# Redesigning a Minibinder Against an Integron Gene Cassette Protein

The target is an integron gene cassette protein from Aeromonadales; integrons are genetic elements that capture and express mobile genes. The binder is a minibinder of 80 residues.

Target sequence: MEVNAIRQVAVPWAGARGLTPGLMLTELHQDVWSGCLELAMGVPSDMDTPPHIVYWLSFGHLYGYRVLEGADVPELFEEDDGDIDSQIQLITPSRFLTWFHQETQGAHLDEDIQHYRIACWDFCVDVLAAQPPDVCINKE

Starting design: LHLHIRKMLKISNLLLDGKITPEQALEKAKKTGNKYVLVYIQFAIEEAEKYGHKLTKQDKKNVRNRANAKAWKQIEKDEQ

Here is the predicted structure of the unmutated complex.
């Protein structure tokens, strides 16, 4: 199948229910020894003000991810009907996941890998993972 | 709060790249029917006017981030 012919659909991830929408990605950290990827979701601020982090997302096991600047997130993904109030989305069908399965020659097709999209103000992070992220609310 | 991140970025990119006027950007924002988009574009126009020169890529990012931060504060206040 031609990857670029796939029309993607963005569906809100149910685990994001009740989370504050409209946050920016303030920190991204990957521990290469554990493979854990953590994302900090913060209140929109300018570069001169430390952001207040509202929650963290943690992917403990992932197969790959990419980070794109939000200003360069093109209409070429063609998902204009997703839940705009949810910043954590499942993309299905997924061009990124299809590409991954093609690159790995189907070695992971028996794993329930999904494409999570974290749609932040300045950045869009696409994550391929077989388990959903953990959400940790910042009480501070 | 109903997010239109793609519409916000699309309108402000056209504005900050000089492809549409402030009046055209406001009209596009009004057509979305979303208060957050409108307030964001109003602040983006105001922030961009502080520059007396052509905006660099970093200037455009600063305008967008500052406008979004101001819009967030304004909408949060209005909804208390």
């Amino acid at each position: 199948m031609e990857v670029n012919a796939i029309r993607q659909v963005a569906v809100p991830w149910a685990g994001a229910r009740g989370l504050t929408p409209g946050l920016m990605l303030t920190e991204l950290h990957q521990d290469v020894w554990s493979g854990c990827l953590e994302l900090a979701m913060g209140v929109p601020s300018d570069m001169d003000t430390p952001p207040h982090i509202v929650y963290w997302l943690s992917f403990g096991h992932l197969y790959g991810y990419r980070v794109l600047e939000g200003a360069d997130v093109p209409e070429l993904f063609e998902e204009d009907d997703g839940d705009i109030d949810s910043q954590i989305q499942l993309i299905t069908p997924s061009r990124f996941l299809t590409w991954f399965h093609q690159e790995t020659q189907g070695a992971h097709l028996d794993e329930d890998i999904q494409h999570y999209r974290i749609a932040c103000w300045d950045f869009c992070v696409d994550v391929l993972a077989a388990q959903p992220p953990d959400v940790c609310i910042n009480k501070e | 709060l109903h997010l239109h991140i793609r519409k916000m970025l699309k309108i402000s990119n056209l504005l900050l790249d000089g492809k549409i006027t402030p009046e055209q950007a406001l009209e596009k924002a009004k057509k979305t029917g979303n208060k957050y988009v409108l307030v964001y574009i109003q602040f983006a126009i105001e922030e961009a006017e502080k520059y007396g020169h052509k905006l660099t890529k970093q200037d455009k990012k600063n305008v967008r981030n500052r406008a979004n931060a101001k819009a967030w504060k304004q909408i949060e206040k209005d909804e208390q």

Nothing here has been tested in the laboratory: the structures are predicted, and each effect is judged from how a structure prediction model scores the interface.

The starting design meets the target through two regions. One is its N-terminal loop running into helix 1. There L1 rests on target P21, L3 covers G22, I84 and Q87, I5 touches C120, and L9 lies against G70 and W121. The other is helix 4, where K61 forms a salt bridge with E69, R64 and N68 both touch W121, and W72 spreads over T20 to L23, V43 and P44. From helix 3, Y40 also reaches W121. The target surface is mixed: an exposed tryptophan, a loop with glycine and proline, and many acidic residues.

Each candidate below is built on the working design, the best design so far, and compared with it.

## 1. L3N + Y40N

This candidate replaces a leucine in the N-terminal loop and a tyrosine on helix 3, both with asparagine. It is a poorer predicted binder, so the starting design remains the working design. L3 had covered target residues G22, I84 and Q87, while Y40 had rested on W121. Neither asparagine is placed confidently, so no replacement contact can be read. A likely reason is the loss of nonpolar and aromatic surface, though the pair doesn't show which position matters more.

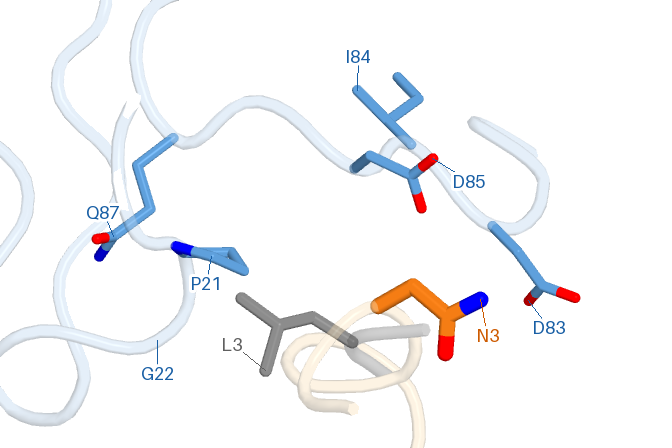
Close-up of L3N, with the old side chain in gray, the new one in orange and target residues P21, G22, D83, I84, D85 and Q87 in blue. In every panel, a dashed line is a polar contact in that particular model; a bond that most other predictions lack is treated as absent in the text.

## 2. R64D

Here a single replacement on helix 4 turns a positively charged side chain into a negative one. The candidate is less likely to bind, by the model, and is set aside. In the working design, R64 lies against target W121. The aspartate has no reliably predicted position, so that contact can't be counted on. Aspartate is shorter and carries the opposite charge, and on a target rich in acidic residues a negative charge is probably unwelcome.

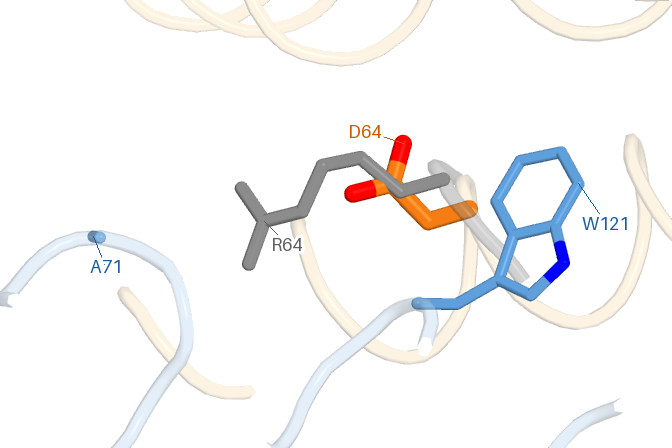
Close-up of R64D, with target residues A71 and W121.

## 3. W72Y

Near the end of helix 4, tyrosine replaces tryptophan. The prediction barely separates this candidate from the working design, which stays in place. W72 touches six target residues: T20, P21, G22, L23, V43 and P44. Y72 keeps only V43 and P44. Elsewhere, I5 gains contact with G22 while L9 loses G70. Tyrosine is smaller but still aromatic, which may be why the narrower footprint costs so little.

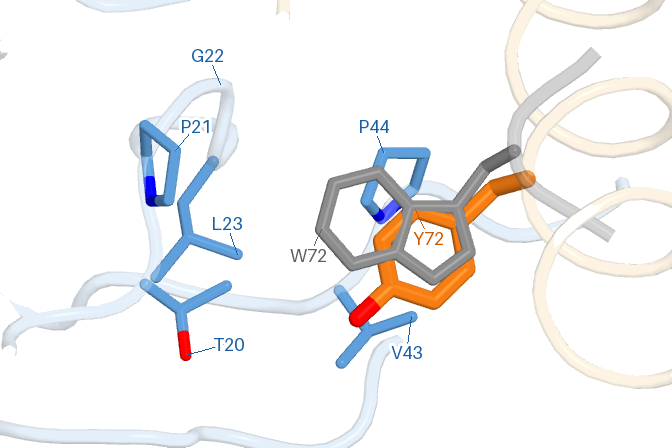
Close-up of W72Y, with target residues T20, P21, G22, L23, V43 and P44.

## 4. N68Y

This replacement, also on helix 4, puts tyrosine where asparagine was. Predicted affinity increases by a large margin, and the candidate becomes the new working design. N68 had touched target P44 and W121. Y68 keeps both, adds contact with G22, and its side chain hydrogen-bonds to the backbone of G22. I5 also reaches G22, R6 reaches D83, and L9 trades G70 for L76. The probable advantage is that tyrosine combines a broad aromatic surface with a polar group, so it can cover P44 and W121 and still hydrogen-bond.

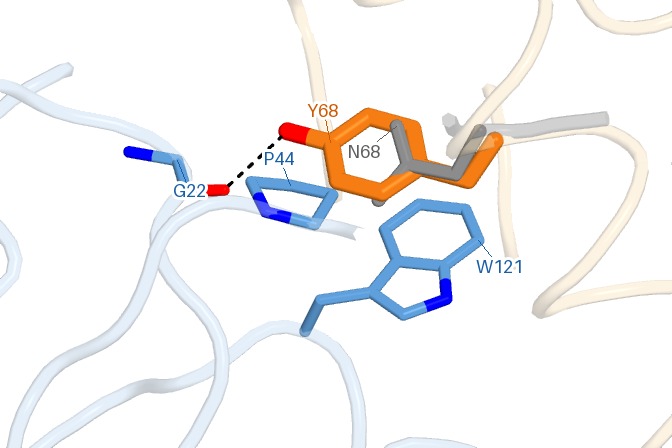
Close-up of N68Y, with target residues G22, P44 and W121.

## 5. H4S + Y68N

One replacement puts serine in the N-terminal loop; the other returns position 68 to asparagine. The candidate is expected to be a much weaker binder, and Y68 is retained. N68 still touches target P44 and W121 but loses G22, both the contact and the hydrogen bond. H4 had only grazed D83, and S4 makes no lasting contact. R6 also loses D83, and the hydrogen bonds from K10 to the backbone of E78 and from N13 to the backbone of A71 disappear. Since N68Y alone brought a large predicted gain, undoing it probably accounts for much of the fall; H4S has no separate test.

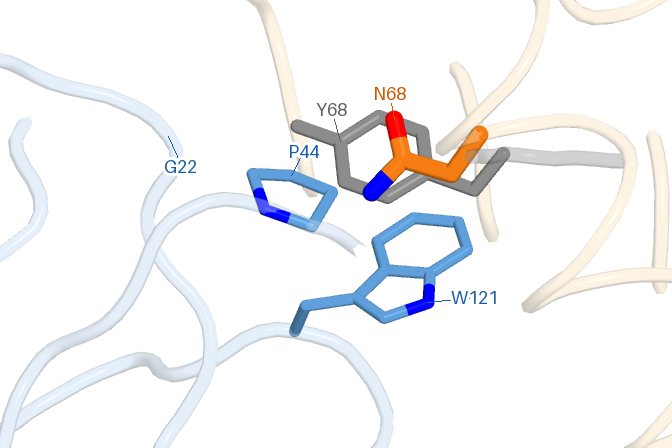
Close-up of Y68N, with target residues G22, P44 and W121.

## 6. W72Y

The replacement from candidate 3 returns, now alongside Y68. Once more the outcome is about level with the working design, which is left unchanged. This time Y72 keeps target G22, V43 and P44, and its side chain hydrogen-bonds to the backbone of P21. Contacts with T20 and L23 are gone. The new hydrogen bond may offset the smaller aromatic surface.

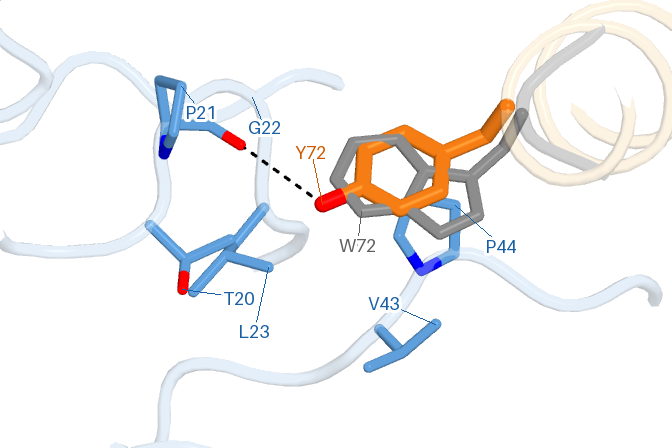
Close-up of W72Y beside Y68, with target residues T20, P21, G22, L23, V43 and P44.

## 7. K7L + Y68K

Leucine replaces a lysine on helix 1, and lysine replaces the tyrosine at position 68. This is a far poorer predicted binder, and it is not carried forward. K7 had made only marginal contact with target D83, whereas Y68 had held G22, P44 and W121. Neither new side chain is confidently placed. Lysine has no aromatic ring to lay against P44 and W121, which plausibly explains much of the loss, although the share due to K7L is unknown.

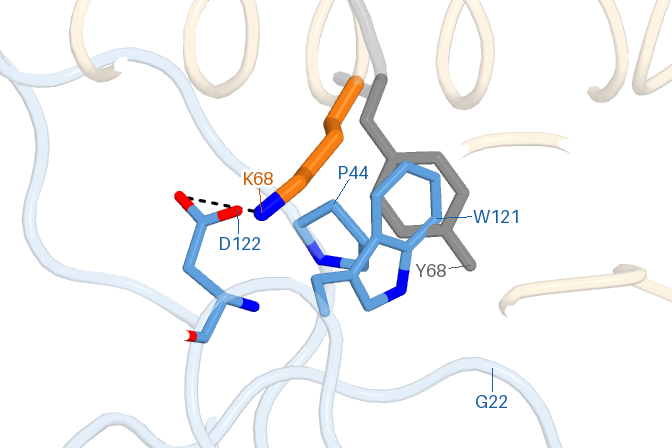
Close-up of Y68K, with target residues G22, P44, W121 and D122.

## 8. M8T + A69F

Threonine replaces methionine on helix 1, and phenylalanine replaces alanine on helix 4. The candidate comes out far behind in the prediction, so both original residues stay. T8 still touches target W121, as M8 did. F69 gives up S45 for P44, D46 and M47, but its neighbors shift: Y68 and W72 both lose G22, and Y68 moves onto M24. A bulky ring at 69 may crowd these two aromatic residues, though M8T could also contribute.

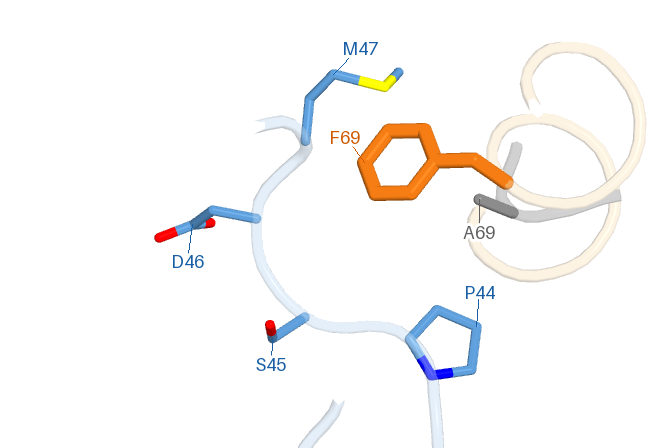
Close-up of A69F, with target residues P44, S45, D46 and M47.

## 9. H4R + Y68F

Arginine enters the N-terminal loop, and phenylalanine takes position 68. Predicted affinity decreases, and the working design stands. R4 gains a salt bridge with target D83, which H4 had only brushed. F68 keeps G22, P44 and W121 but can't make the hydrogen bond to the backbone of G22, because phenylalanine lacks tyrosine's hydroxyl. That loss is the likelier cause, but the two replacements were not separated.

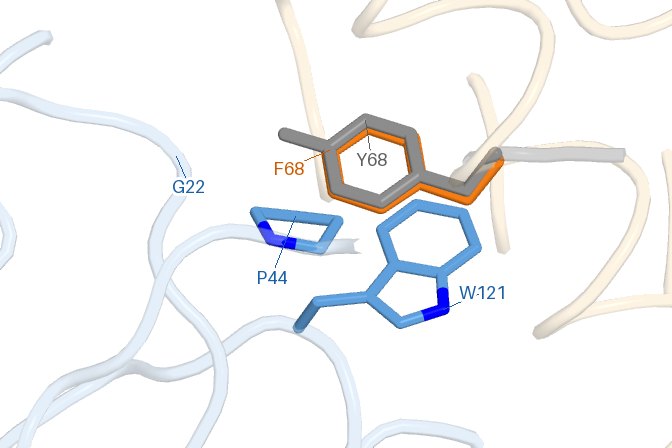
Close-up of Y68F, with target residues G22, P44 and W121.

## 10. H2S + L3V

Both replacements shorten side chains in the N-terminal loop. The model sees no clear difference in binding, and the working design is kept. H2 had touched and hydrogen-bonded to target D85; S2 hardly reaches it. L3 had rested on P21, while V3 only skims G22. I5 and Y68 also lose contact with G22, but the side chain of R6 gains a hydrogen bond to the backbone of G82. Perhaps these loop contacts contribute little, or the gain at R6 compensates.

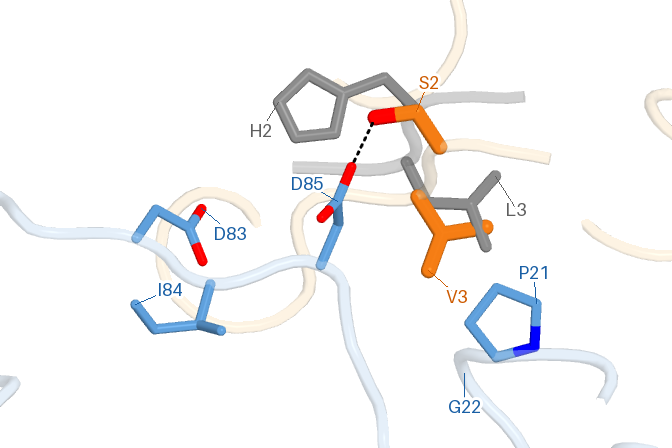
Close-up of L3V and H2S, with target residues P21, G22, D83, I84 and D85.

## 11. N65D + Y68H

On helix 4, aspartate replaces asparagine at 65 and histidine replaces tyrosine at 68. The candidate is expected to be a weaker binder and goes no further. D65 keeps the hydrogen bond to target W121 and gains M24. H68 keeps P44, W121 and the hydrogen bond to the backbone of G22, but no longer packs against G22. Nearby, K61 loses its salt bridge with E69, while K57 gains salt bridges with E69 and D72. Histidine's smaller ring may cover the site less well; N65D's part is unresolved.

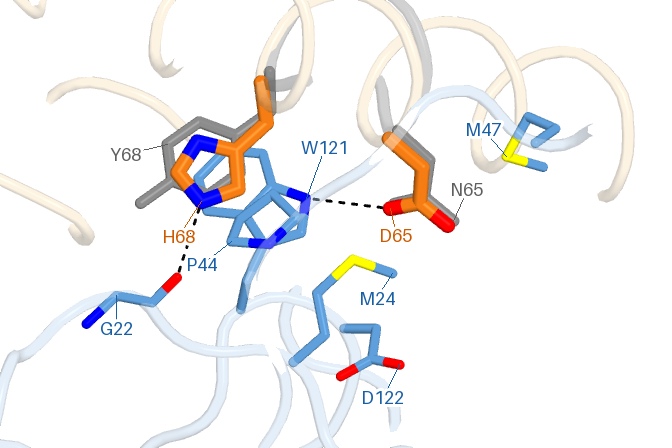
Close-up of Y68H and N65D, with target residues G22, M24, P44, M47, W121 and D122.

## 12. R6L + N65I

Two polar residues, one on helix 1 and one on helix 4, become nonpolar. By the model, this candidate is less likely to bind, and the working design holds. R6 had touched target L76 and D83; L6 retains only the hydrogen bond from its backbone to D83. I65 moves onto M47 and loses N65's hydrogen bond to W121. R64 gains a salt bridge with D122, yet the outcome is still poorer. Removing a positive charge beside acidic D83 and a polar partner of W121 could each contribute.

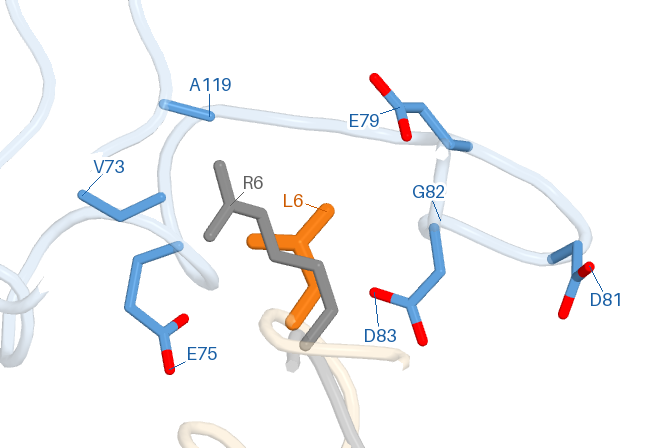
Close-up of R6L, with target residues V73, E75, E79, D81, G82, D83 and A119.

## 13. H4F + Y68H

Phenylalanine enters the N-terminal loop, and histidine again takes position 68. The prediction places this candidate far behind, and Y68 is kept. H68 holds P44, W121 and the hydrogen bond to the backbone of G22, and even adds a hydrogen bond to W121. F4 finds no stable contact, while R6 loses D83, L9 exchanges L76 for F77, and K10 loses the backbone of E78. The histidine's own contacts don't explain so large a drop. The losses along helix 1 fit it better, but their cause is unclear.

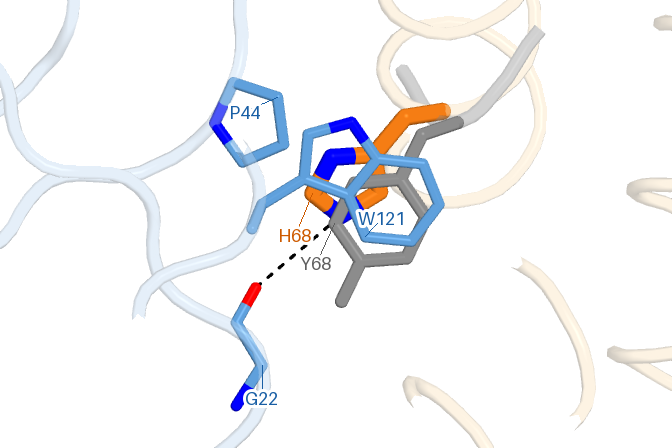
Close-up of Y68H, with target residues G22, P44 and W121.

## 14. L9E + Y40K

Glutamate replaces a leucine on helix 1, and lysine replaces the tyrosine on helix 3. This candidate is a much poorer predicted binder, so L9 and Y40 remain. L9 had covered target L76 and W121, and Y40 had also touched W121. Neither charged side chain is positioned with confidence. Charged groups are poor substitutes for nonpolar and aromatic surface here, and glutamate also brings a negative charge to an acidic neighborhood. The pair can't be divided into separate effects.

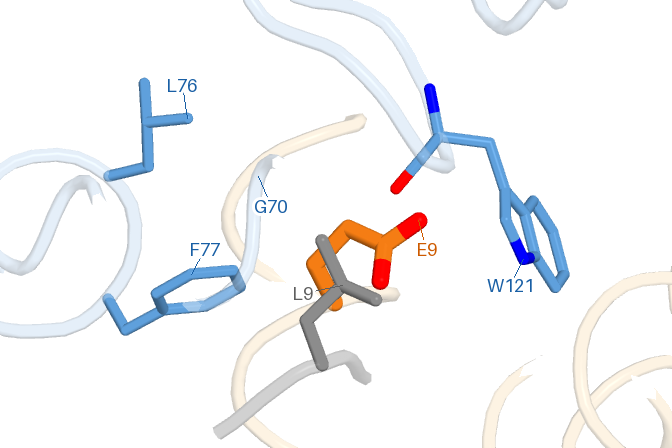
Close-up of L9E, with target residues G70, L76, F77 and W121.

## 15. I5K

Lysine replaces isoleucine at the start of helix 1. On its own, this leaves predicted binding essentially unchanged, and I5 stays for now. K5 still touches target G22 and W121, and its side chain adds a hydrogen bond to the backbone of A119. N65 also gains M24. Lysine's long carbon chain can probably stand in for isoleucine's nonpolar surface, though the added hydrogen bond brings no clear gain.

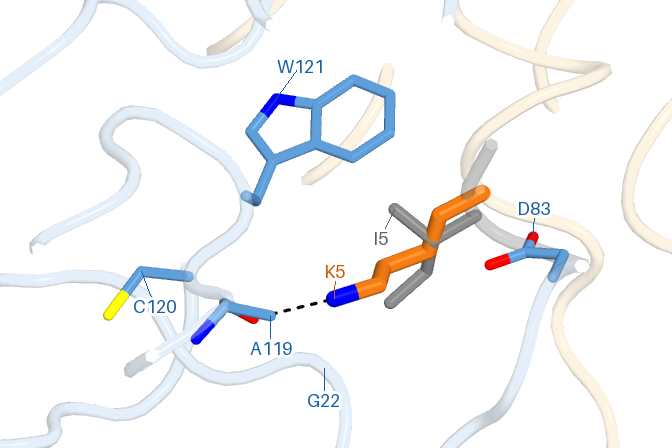
Close-up of I5K, with target residues G22, D83, A119, C120 and W121.

## 16. I5K + W72Y

Two replacements already seen singly now appear together, on helix 1 and helix 4. The pair is a better predicted binder than the working design and takes its place. K5 hydrogen-bonds to the backbone of target A119 and touches W121, though no longer G22. Y72 hydrogen-bonds to the backbone of P21 and keeps G22, V43 and P44. R6 gains a hydrogen bond to the backbone of D81, L9 reaches A71, and K10 reaches D81. Each replacement alone was about neutral, so the gain belongs to the combination. The extra helix 1 contacts are consistent with it but don't prove why the two work together.

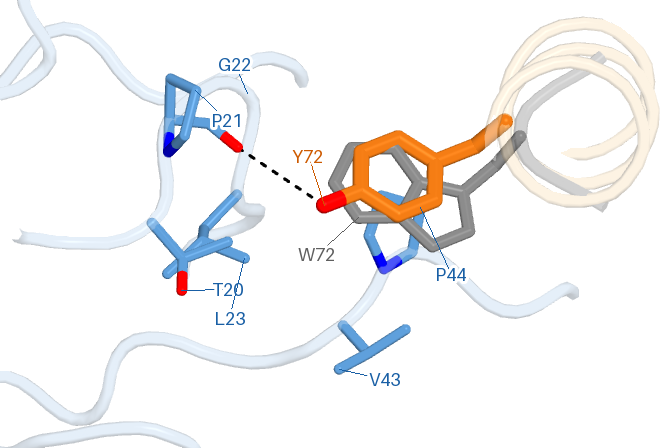
Close-up of W72Y made together with I5K, with target residues T20, P21, G22, L23, V43 and P44.

## 17. R6H

Histidine replaces arginine on helix 1. The candidate is about as likely to bind as the working design, by the model, and R6 is retained. H6 keeps target L76, D81 and D83, hydrogen-bonds to D81, and preserves the hydrogen bond from its backbone to D83. It loses E75 and the salt bridge with D83, but also removes arginine's positive charge from the vicinity of the target's R117. Those changes may roughly cancel.

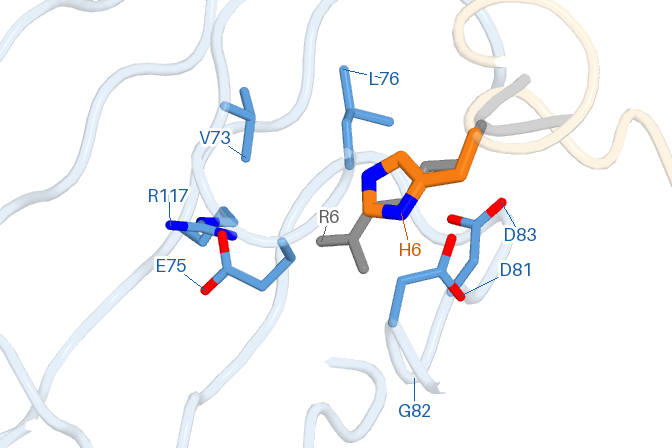
Close-up of R6H, with target residues V73, E75, L76, D81, G82, D83 and R117.

## 18. T32S + K57Y

Serine replaces threonine on helix 2, and tyrosine replaces lysine on helix 4. Predicted binding is effectively unchanged, so neither replacement is adopted. Position 32 makes no steady contact before or after. K57 had merely grazed target D72, while Y57 hydrogen-bonds to it. One added polar contact may simply be too little to register.

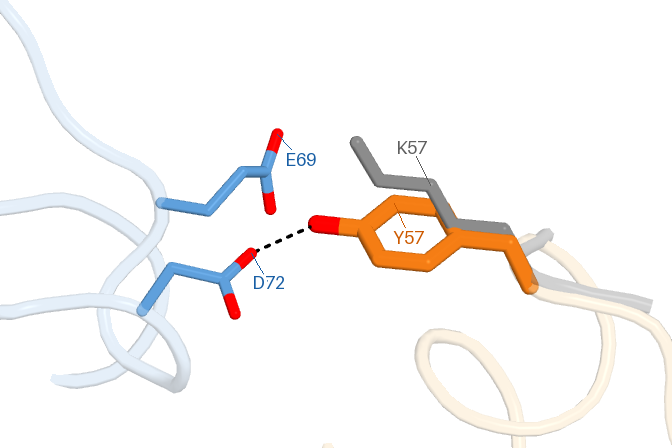
Close-up of K57Y, with target residues E69 and D72.

## The final design

The best design is the one from candidate 16, which carries N68Y, I5K and W72Y. It is expected to be a far stronger binder than the starting design, though whether it binds in reality is unknown.

Final design: LHLHKRKMLKISNLLLDGKITPEQALEKAKKTGNKYVLVYIQFAIEEAEKYGHKLTKQDKKNVRNRAYAKAYKQIEKDEQ

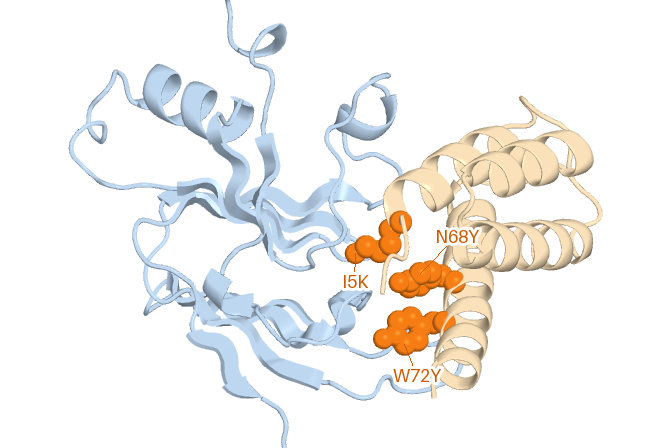
The whole final complex, with the target in pale blue, the binder in pale orange and the side chains that differ from the start as orange spheres.

## What this target wants from a binder

The predictions favor aromatic residues with a polar group on helix 4. Position 68 is the clearest case: tyrosine covers target P44 and W121 and hydrogen-bonds to the backbone of G22. Asparagine gave up a large predicted gain, and candidates with lysine, phenylalanine or histidine all fell behind, though each carried a second replacement. At 72, tryptophan and tyrosine are nearly interchangeable alone, but tyrosine is favored alongside K5. Position 69 seems to suit a small residue, a lesson tempered by the accompanying M8T.

Around W121, the predictions favor keeping L9 and Y40; polar or charged substitutes did poorly, but always in pairs. R64 is better supported, since aspartate was tested there alone and fell behind.

Against the acidic edge, a polar or positive side chain at position 6 looks preferable: arginine and histidine score alike, while leucine did worse in a pair. Lysine at 5 is tolerated alone and favored with Y72. The outer loop positions 2 and 3 accept smaller residues, at least in the one combination tried with Y68 present.

What the predictions advise against is negative charge at 64, probably also at 9, and the loss of tyrosine at 68. A new contact is no guarantee of a gain: several candidates added salt bridges or hydrogen bonds and still fell behind.